Side-chain substitutions in a minibinder against a META domain protein

The target is a META domain-containing protein from Paracoccus jeotgali, and the starting design is a 73-residue minibinder.

Target: MTFKLAALALSTALIAGCTESPGDPASFDGSYRLQLLDGQPIQGSASLTIDGDALSGEGPCNRYTTSNGAEWPSVALAPIASTRRACLIEGGESGFFDAMAQVTQASLSDGVLDLTGPRHSLKFVSE

Starting design: GYEYLYFIYAYKGELWYFMLEYNYDTGTYTLYKYDPDIDEVIEPDDEALAVMEEVARQIAEHYGIDLENIRIQ

Modelled complex:
Amino acid sequence: MTFKLAALALSTALIAGCTESPGDPASFDGSYRLQLLDGQPIQGSASLTIDGDALSGEGPCNRYTTSNGAEWPSVALAPIASTRRACLIEGGESGFFDAMAQVTQASLSDGVLDLTGPRHSLKFVSE
Amino acid sequence: GYEYLYFIYAYKGELWYFMLEYNYDTGTYTLYKYDPDIDEVIEPDDEALAVMEEVARQIAEHYGIDLENIRIQ
């Protein structure tokens, strides 16, 4: 008994699955918590909320706000406005603001937001 | 009285710091170059003045302040 092979379907597998969403511009919106600065946790904690081009949150001691003047996923932040409260937590806040001021690129995958620049990287997780 | 807001700006790979002073009596803002290490305003040189013009423009845009109401010192 000869087995008949079905006709070869020449279907092009050209449809690479989109990376999970076309929302790379819109998918940056959300609330995030800083996990790592340059691969290390900071002293204290920091948060980030993205709403369109608006960025805001809290550093270890002070609130901050800025905006992205570039088109996502490119980043060029306006001067970062911050409060200036006395800070009993050593070292974490200046490093966070200094890194944030210099980021040039954003990437979001699986609830992990990476903001990177020529000197620093910040890894946030979605909340 | 007065109120103050502090700014951090990256320029040519350097971090620059500024203080924006609001005068409640006149309704005007003054942008100063700021040194966070000594907690003092400092006199800007010609390059810093040019950077401050751009910083003032961005502040005016983002906070809805008329640029003509921001003095640079």

The binder's first strand pairs with a target strand, forming backbone hydrogen bonds from binder Y6 and I8 to target S82 and I80. Binder I8, A10 and L15 face a target helix carrying F97, D98, A101 and Q102. Binder F7, Y9, V55 and Q58 surround target P79, while binder Y34 meets target R84 and binder H62 meets target S67.

All structures and binding outcomes here are computed, and none has been tested by experiment. Each design makes substitutions in the baseline, the best binder so far, and is compared with it.

1. The first design changes Y to Q at position 9 and H to G at position 62. Y9 packs on target P79; H62 hydrogen-bonds to target S67 and rests on A78. The pair is predicted to be very unfavorable for binding. Both new residues merely graze the target. Either missing ring could be responsible, and the starting design remains the baseline.

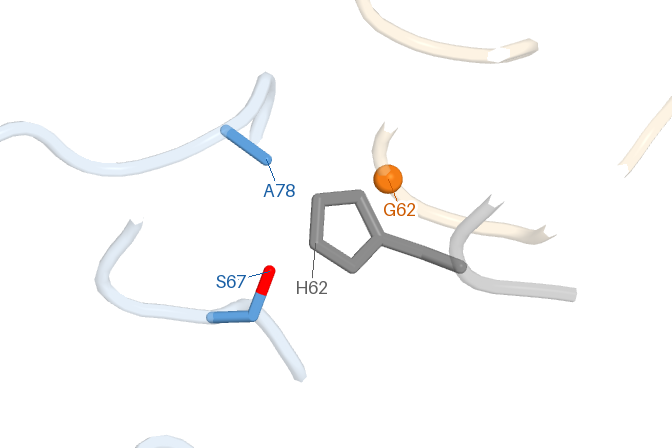
H to G at position 62 near target S67 and A78, with the old side chain gray, the new one orange and target residues blue. The close-ups each come from a single predicted structure, whose polar contacts are dashed; some don't hold up in repeat predictions, and the text doesn't count them.

2. Next come G to M at position 13, whose backbone hydrogen-bonds to target R119, and D to L at position 39, which brushes target R84. The model suggests that these leave affinity lower than before. M13 packs on R119 without the hydrogen bond, and L39 stays marginal. Losing either that bond or the negative charge near R84 may matter.

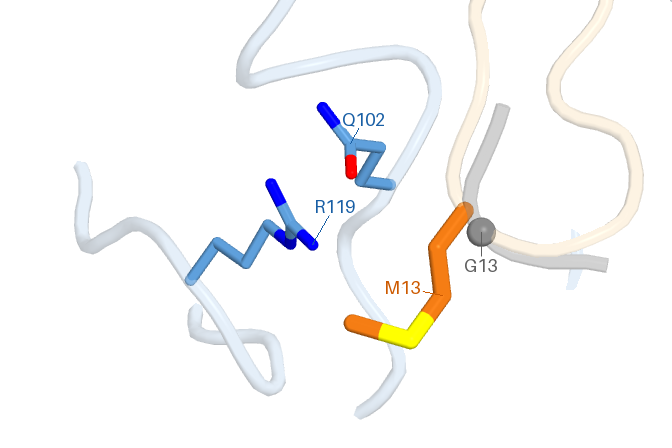
G to M at position 13, with target Q102 and R119.

3. D to W at position 39 alone replaces the acid beside target R84. This binder is predicted to underperform the baseline. W39 packs on R84, but the pose shifts and binder L5 leaves target A81. A small acid probably suits the arginine better than a hydrophobic group does.

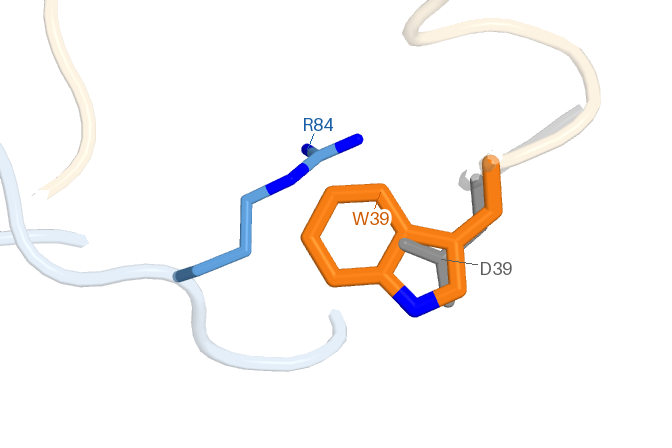
D to W at position 39 beside target R84, with the old binder superposed on the new pose.

4. This design combines A to I at position 10, which packs on target A101 and Q102, with Y to R at position 17, which has no steady contact. Note that the pair is expected to weaken the complex. I10 keeps both partners, and R17 forms a salt bridge with target D98. Crowding at position 10 is one possible, unisolated cause.

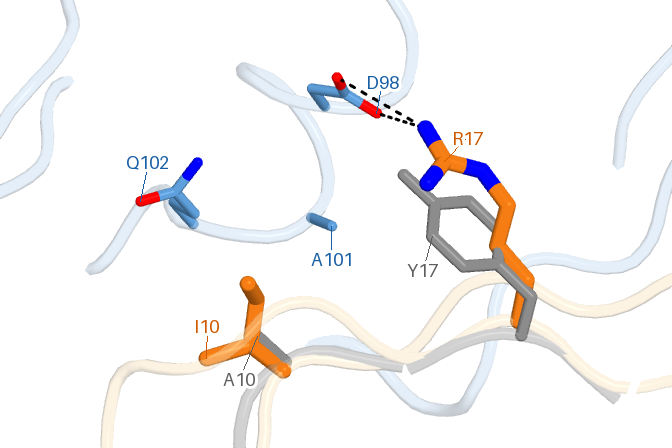
A to I at position 10 and Y to R at position 17, with target D98, A101 and Q102.

5. V to P at position 41 alters a fourth-strand residue with no steady target contact. It is predicted to be favorable for binding and enters the baseline. P41 also stays off the target, and binder H62 loses its packing on target A78. The contacts do not explain the gain, though proline may restrain the binder's backbone.

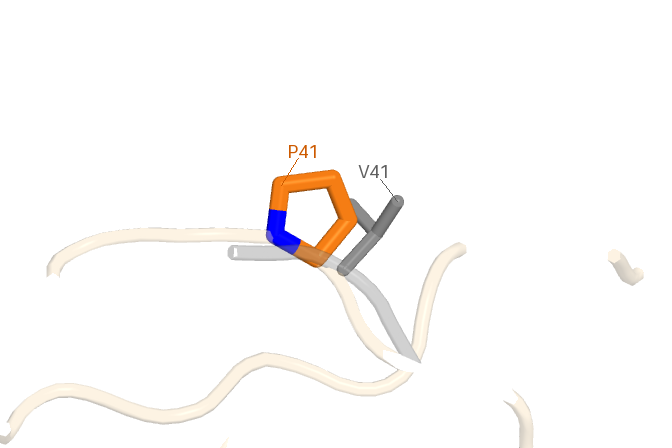
V to P at position 41, with no target residue close enough to draw.

6. H to Q at position 62 replaces a helix residue that now only grazes target S67. The model suggests that affinity falls. Q62 brushes target T66, S67 and A78, while binder L15, Y17 and V55 lose contacts with target Q102, D98 and P79, respectively. A flexible amide may seat the helix less well than histidine.

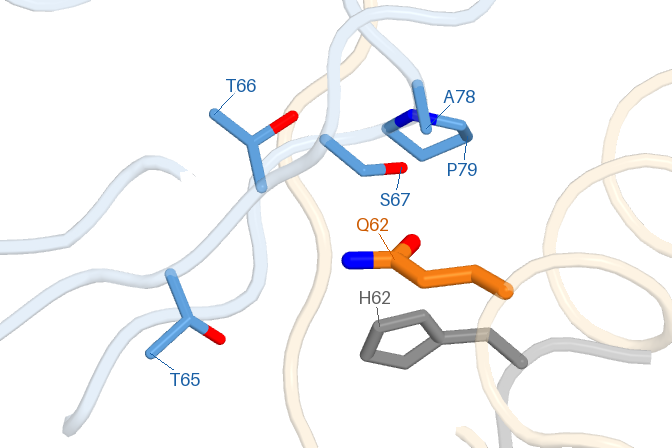
H to Q at position 62, with target T65, T66, S67, A78 and P79.

7. Here L to N at position 5, which packs on target A81, accompanies I to L at position 8, which pairs with target I80 and packs on F97. This binder is predicted to perform like the baseline, which is retained. N5 loses steady contact, while L8 keeps its interactions and adds packing on I80. Gains and losses, including several elsewhere, may cancel.

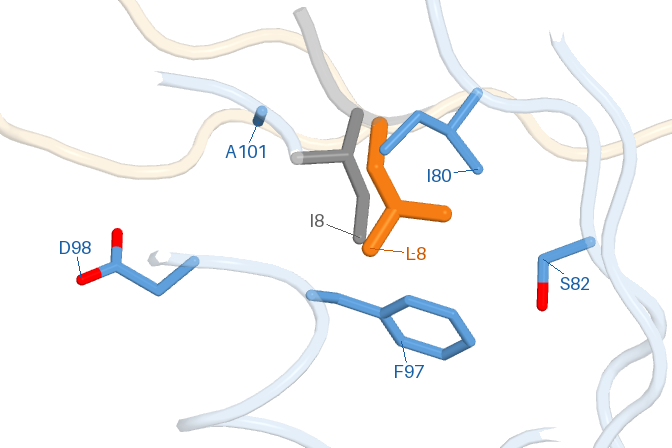
I to L at position 8, with target I80, S82, F97, D98 and A101.

8. A to G at position 10, against target A101 and Q102, is paired with H to Y at position 62, beside target S67. Together they are expected to weaken the complex. Y62 packs on target S67, G69 and A78, but G10 scarcely reaches A101. The lost methyl group, the larger ring or both may be costly.

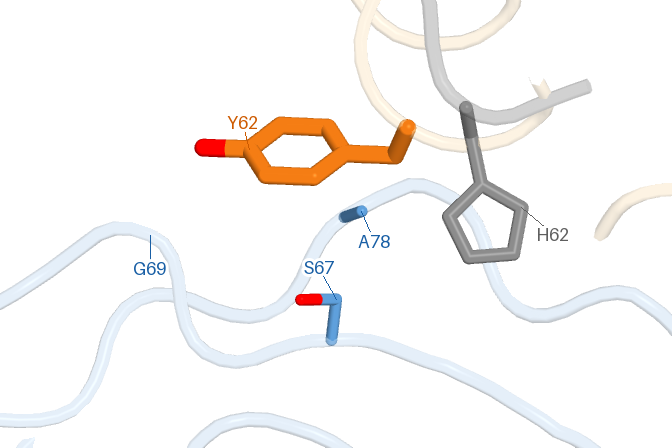
H to Y at position 62, with target S67, G69 and A78.

9. A to L at position 10 alone enlarges the side chain facing target A101 and Q102. It is predicted to be unfavorable for binding. L10 packs only on Q102, and binder V55 leaves target P79, although binder H62 and Y63 gain contacts. Alanine seems to fit this spot closely, consistent with the isoleucine and glycine designs.

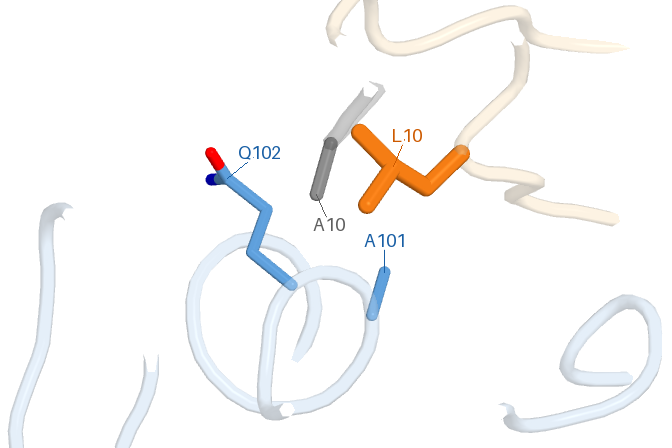
A to L at position 10, with target A101 and Q102.

10. Y to K at position 34 removes a side chain that hydrogen-bonds to and packs on target R84. The model suggests that affinity stays about where it was, and the baseline is unchanged. K34 puts a positive charge near the arginine, so the tolerance suggests that the tyrosine's contact contributes little.

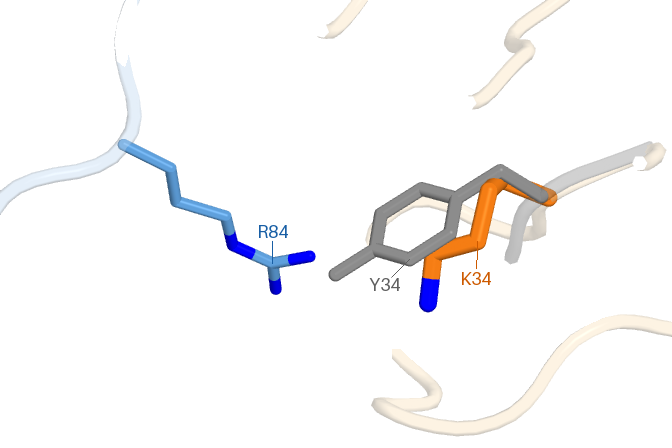
Y to K at position 34 beside target R84, with the old binder superposed on the new pose.

11. This design makes Y to I at position 17, now hydrogen-bonded to target D98, and P to I at position 36, whose backbone hydrogen-bonds to target R84. It is predicted to underperform the baseline by a wide margin. Both bonds disappear, as does that from binder Y34 to R84, and the pose shifts. Lost polar contacts or a looser loop could be responsible.

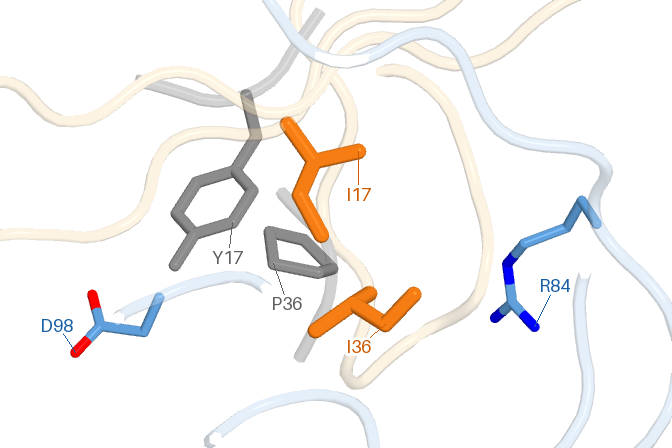
P to I at position 36 and Y to I at position 17, with target R84 and D98.

12. L to H at position 15 changes a second-strand residue packed on target D98 and Q102. Note that this is expected to weaken the complex greatly. The model finds no reliable binding arrangement, so new contacts cannot be assigned. A nonpolar side chain is probably needed against this target helix.

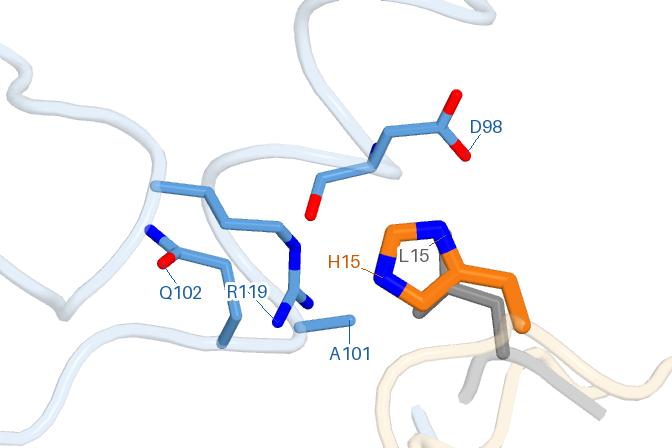
L to H at position 15, with target D98, A101, Q102 and R119.

13. L to E at position 15, against target D98 and Q102, comes with H to L at position 62, near target S67. The pair is predicted to be very unfavorable for binding. Again the binder cannot be placed with confidence. Glutamate could be repelled by D98, but its effect is not separable from that of L62.

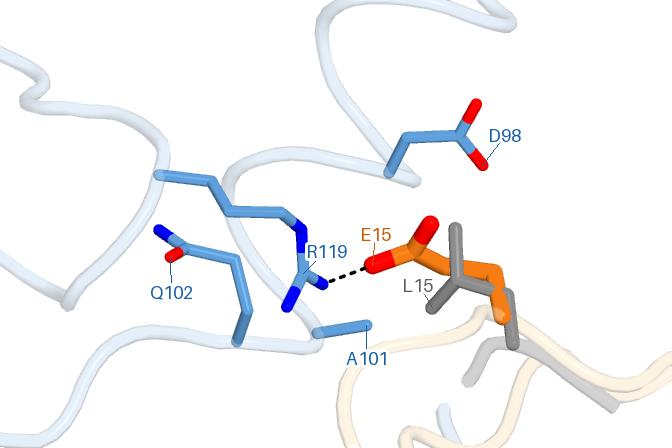
L to E at position 15, with target D98, A101, Q102 and R119.

14. I to N at position 8 changes the residue paired with target I80 and packed on F97. The model suggests that affinity drops sharply. N8 keeps both interactions and adds hydrogen bonds to target S82 and the I80 backbone, while binder L15, Y17 and V55 lose contacts. The new bonds probably cannot repay burying an amide in a hydrophobic site.

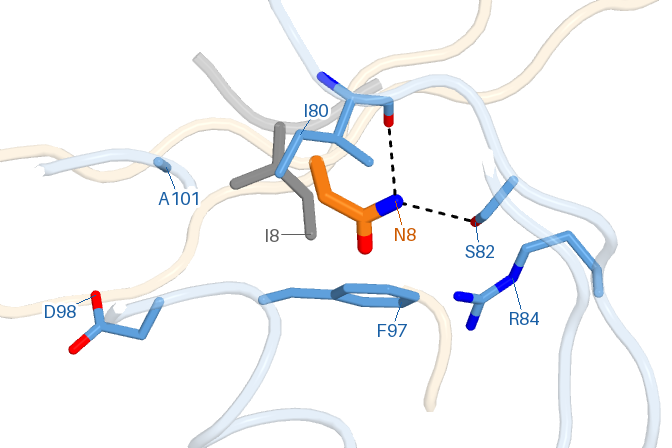
I to N at position 8, with target I80, S82, R84, F97, D98 and A101.

15. H to L at position 62, beside target S67, is now made alone. This binder is predicted to fall far short of the baseline. L62 packs on target A78, evidently to little benefit. Taken with the other replacements here, this suggests a preference for histidine's compact, polar ring.

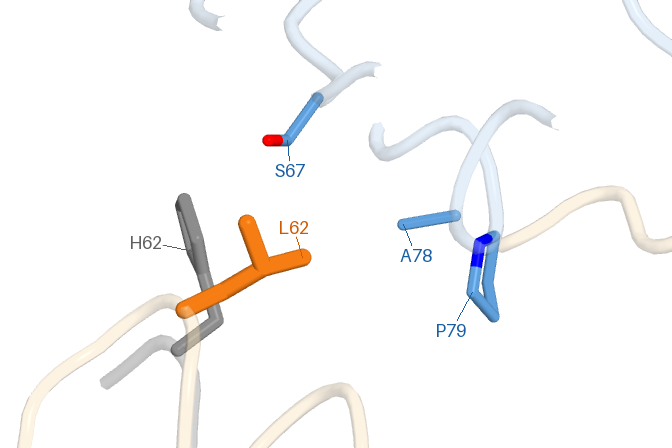
H to L at position 62, with target S67, A78 and P79.

16. I to M at position 8 alters the side chain against target F97. It is expected to strengthen the complex and joins P41 in the baseline. M8 keeps the strand pairing and packs on both target I80 and F97. Binder I59 reaches target P79, though binder L5, L15 and Y17 lose contacts. Leucine reaches the same partners, so methionine's flexibility may provide a better fit.

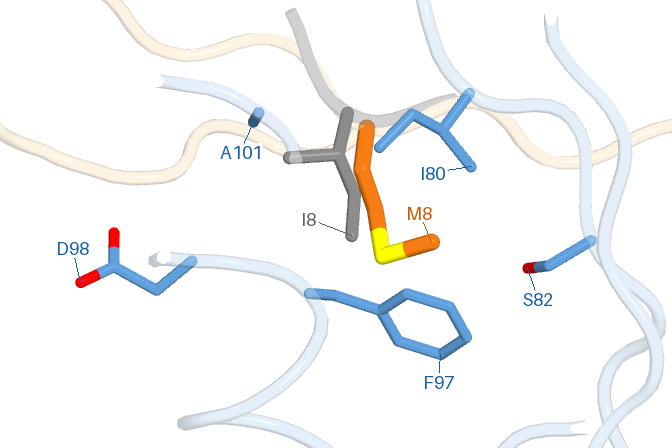
I to M at position 8, with target I80, S82, F97, D98 and A101.

17. F to M at position 7, packed on target P79 and A81, is combined with Y to D at position 34, now only brushing target R84. The pair is predicted to be very unfavorable for binding. M7 keeps both partners and D34 forms a salt bridge with R84, but binder I59 leaves P79. Losing the F7 ring is plausibly costly, although aspartate, a poor strand former, may contribute.

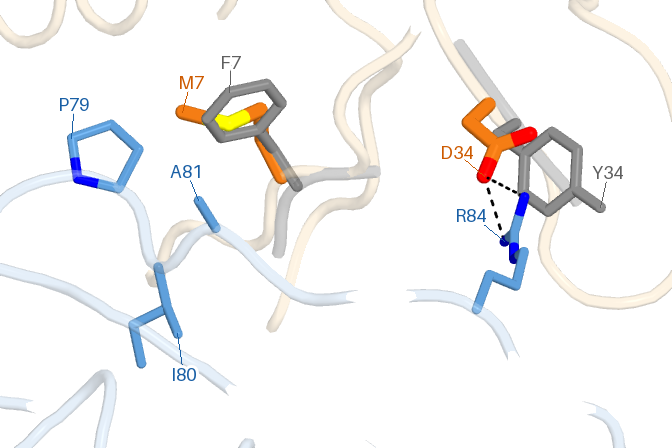
F to M at position 7 and Y to D at position 34, with target P79, I80, A81 and R84.

18. This design makes L to T at position 5 and M to E at position 19, neither of which has steady target contact in the baseline. The model suggests that affinity rises, and both are kept. T5 grazes target A81, and E19 stays off the target. The contacts do not explain the gain or show which substitution produces it.

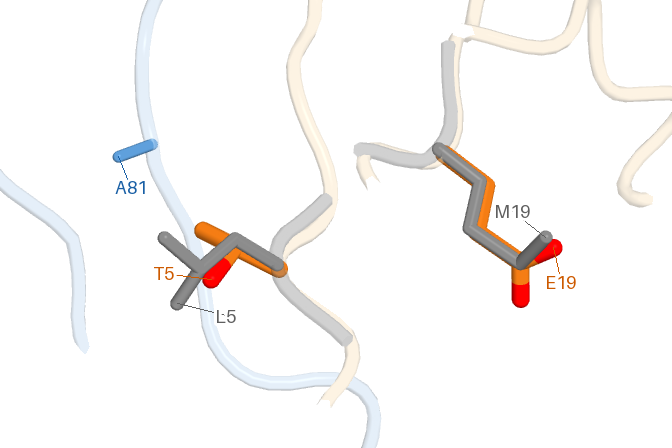
L to T at position 5 and M to E at position 19, with target A81.

The best design overall carries T5, M8, E19 and P41. Its interface is modelled with confidence, and it is predicted to bind far better than the starting design.

Final design: GYEYTYFMYAYKGELWYFELEYNYDTGTYTLYKYDPDIDEPIEPDDEALAVMEEVARQIAEHYGIDLENIRIQ

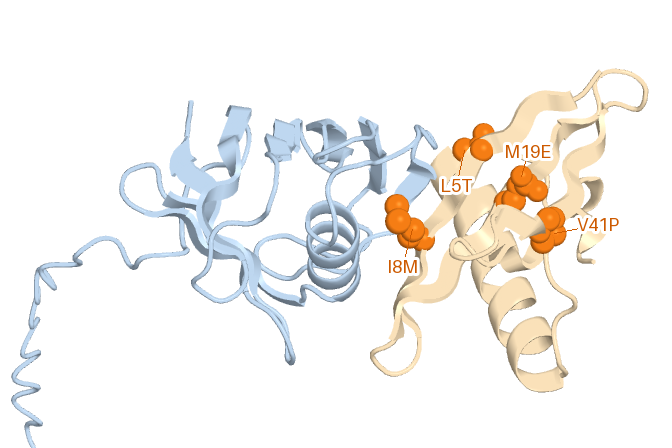
The final complex, with the target pale blue, the binder pale orange and side chains that differ from the start as orange spheres.

The predictions favor a binder that pairs with target I80 and S82 through positions 8 and 6 and sets nonpolar side chains against the target helix. That means methionine at position 8 against target I80 and F97, a small alanine at position 10 against target A101 and Q102, and leucine at position 15 against target F97 and D98. Target P79 is covered by binder F7, Y9, V55, Q58 and I59, though the two aromatic residues are only ever replaced alongside other changes.

At the edges, the predictions favor histidine at position 62, hydrogen-bonded to target S67, and aspartate at position 39, which forms a salt bridge with target R84 in the final model. Position 34 tolerates lysine, and proline is preferred to valine at position 41. They disfavor polar residues at positions 8 and 15, added bulk at positions 10 and 39, and replacement of H62. An extra hydrogen bond or salt bridge does not by itself ensure better predicted binding.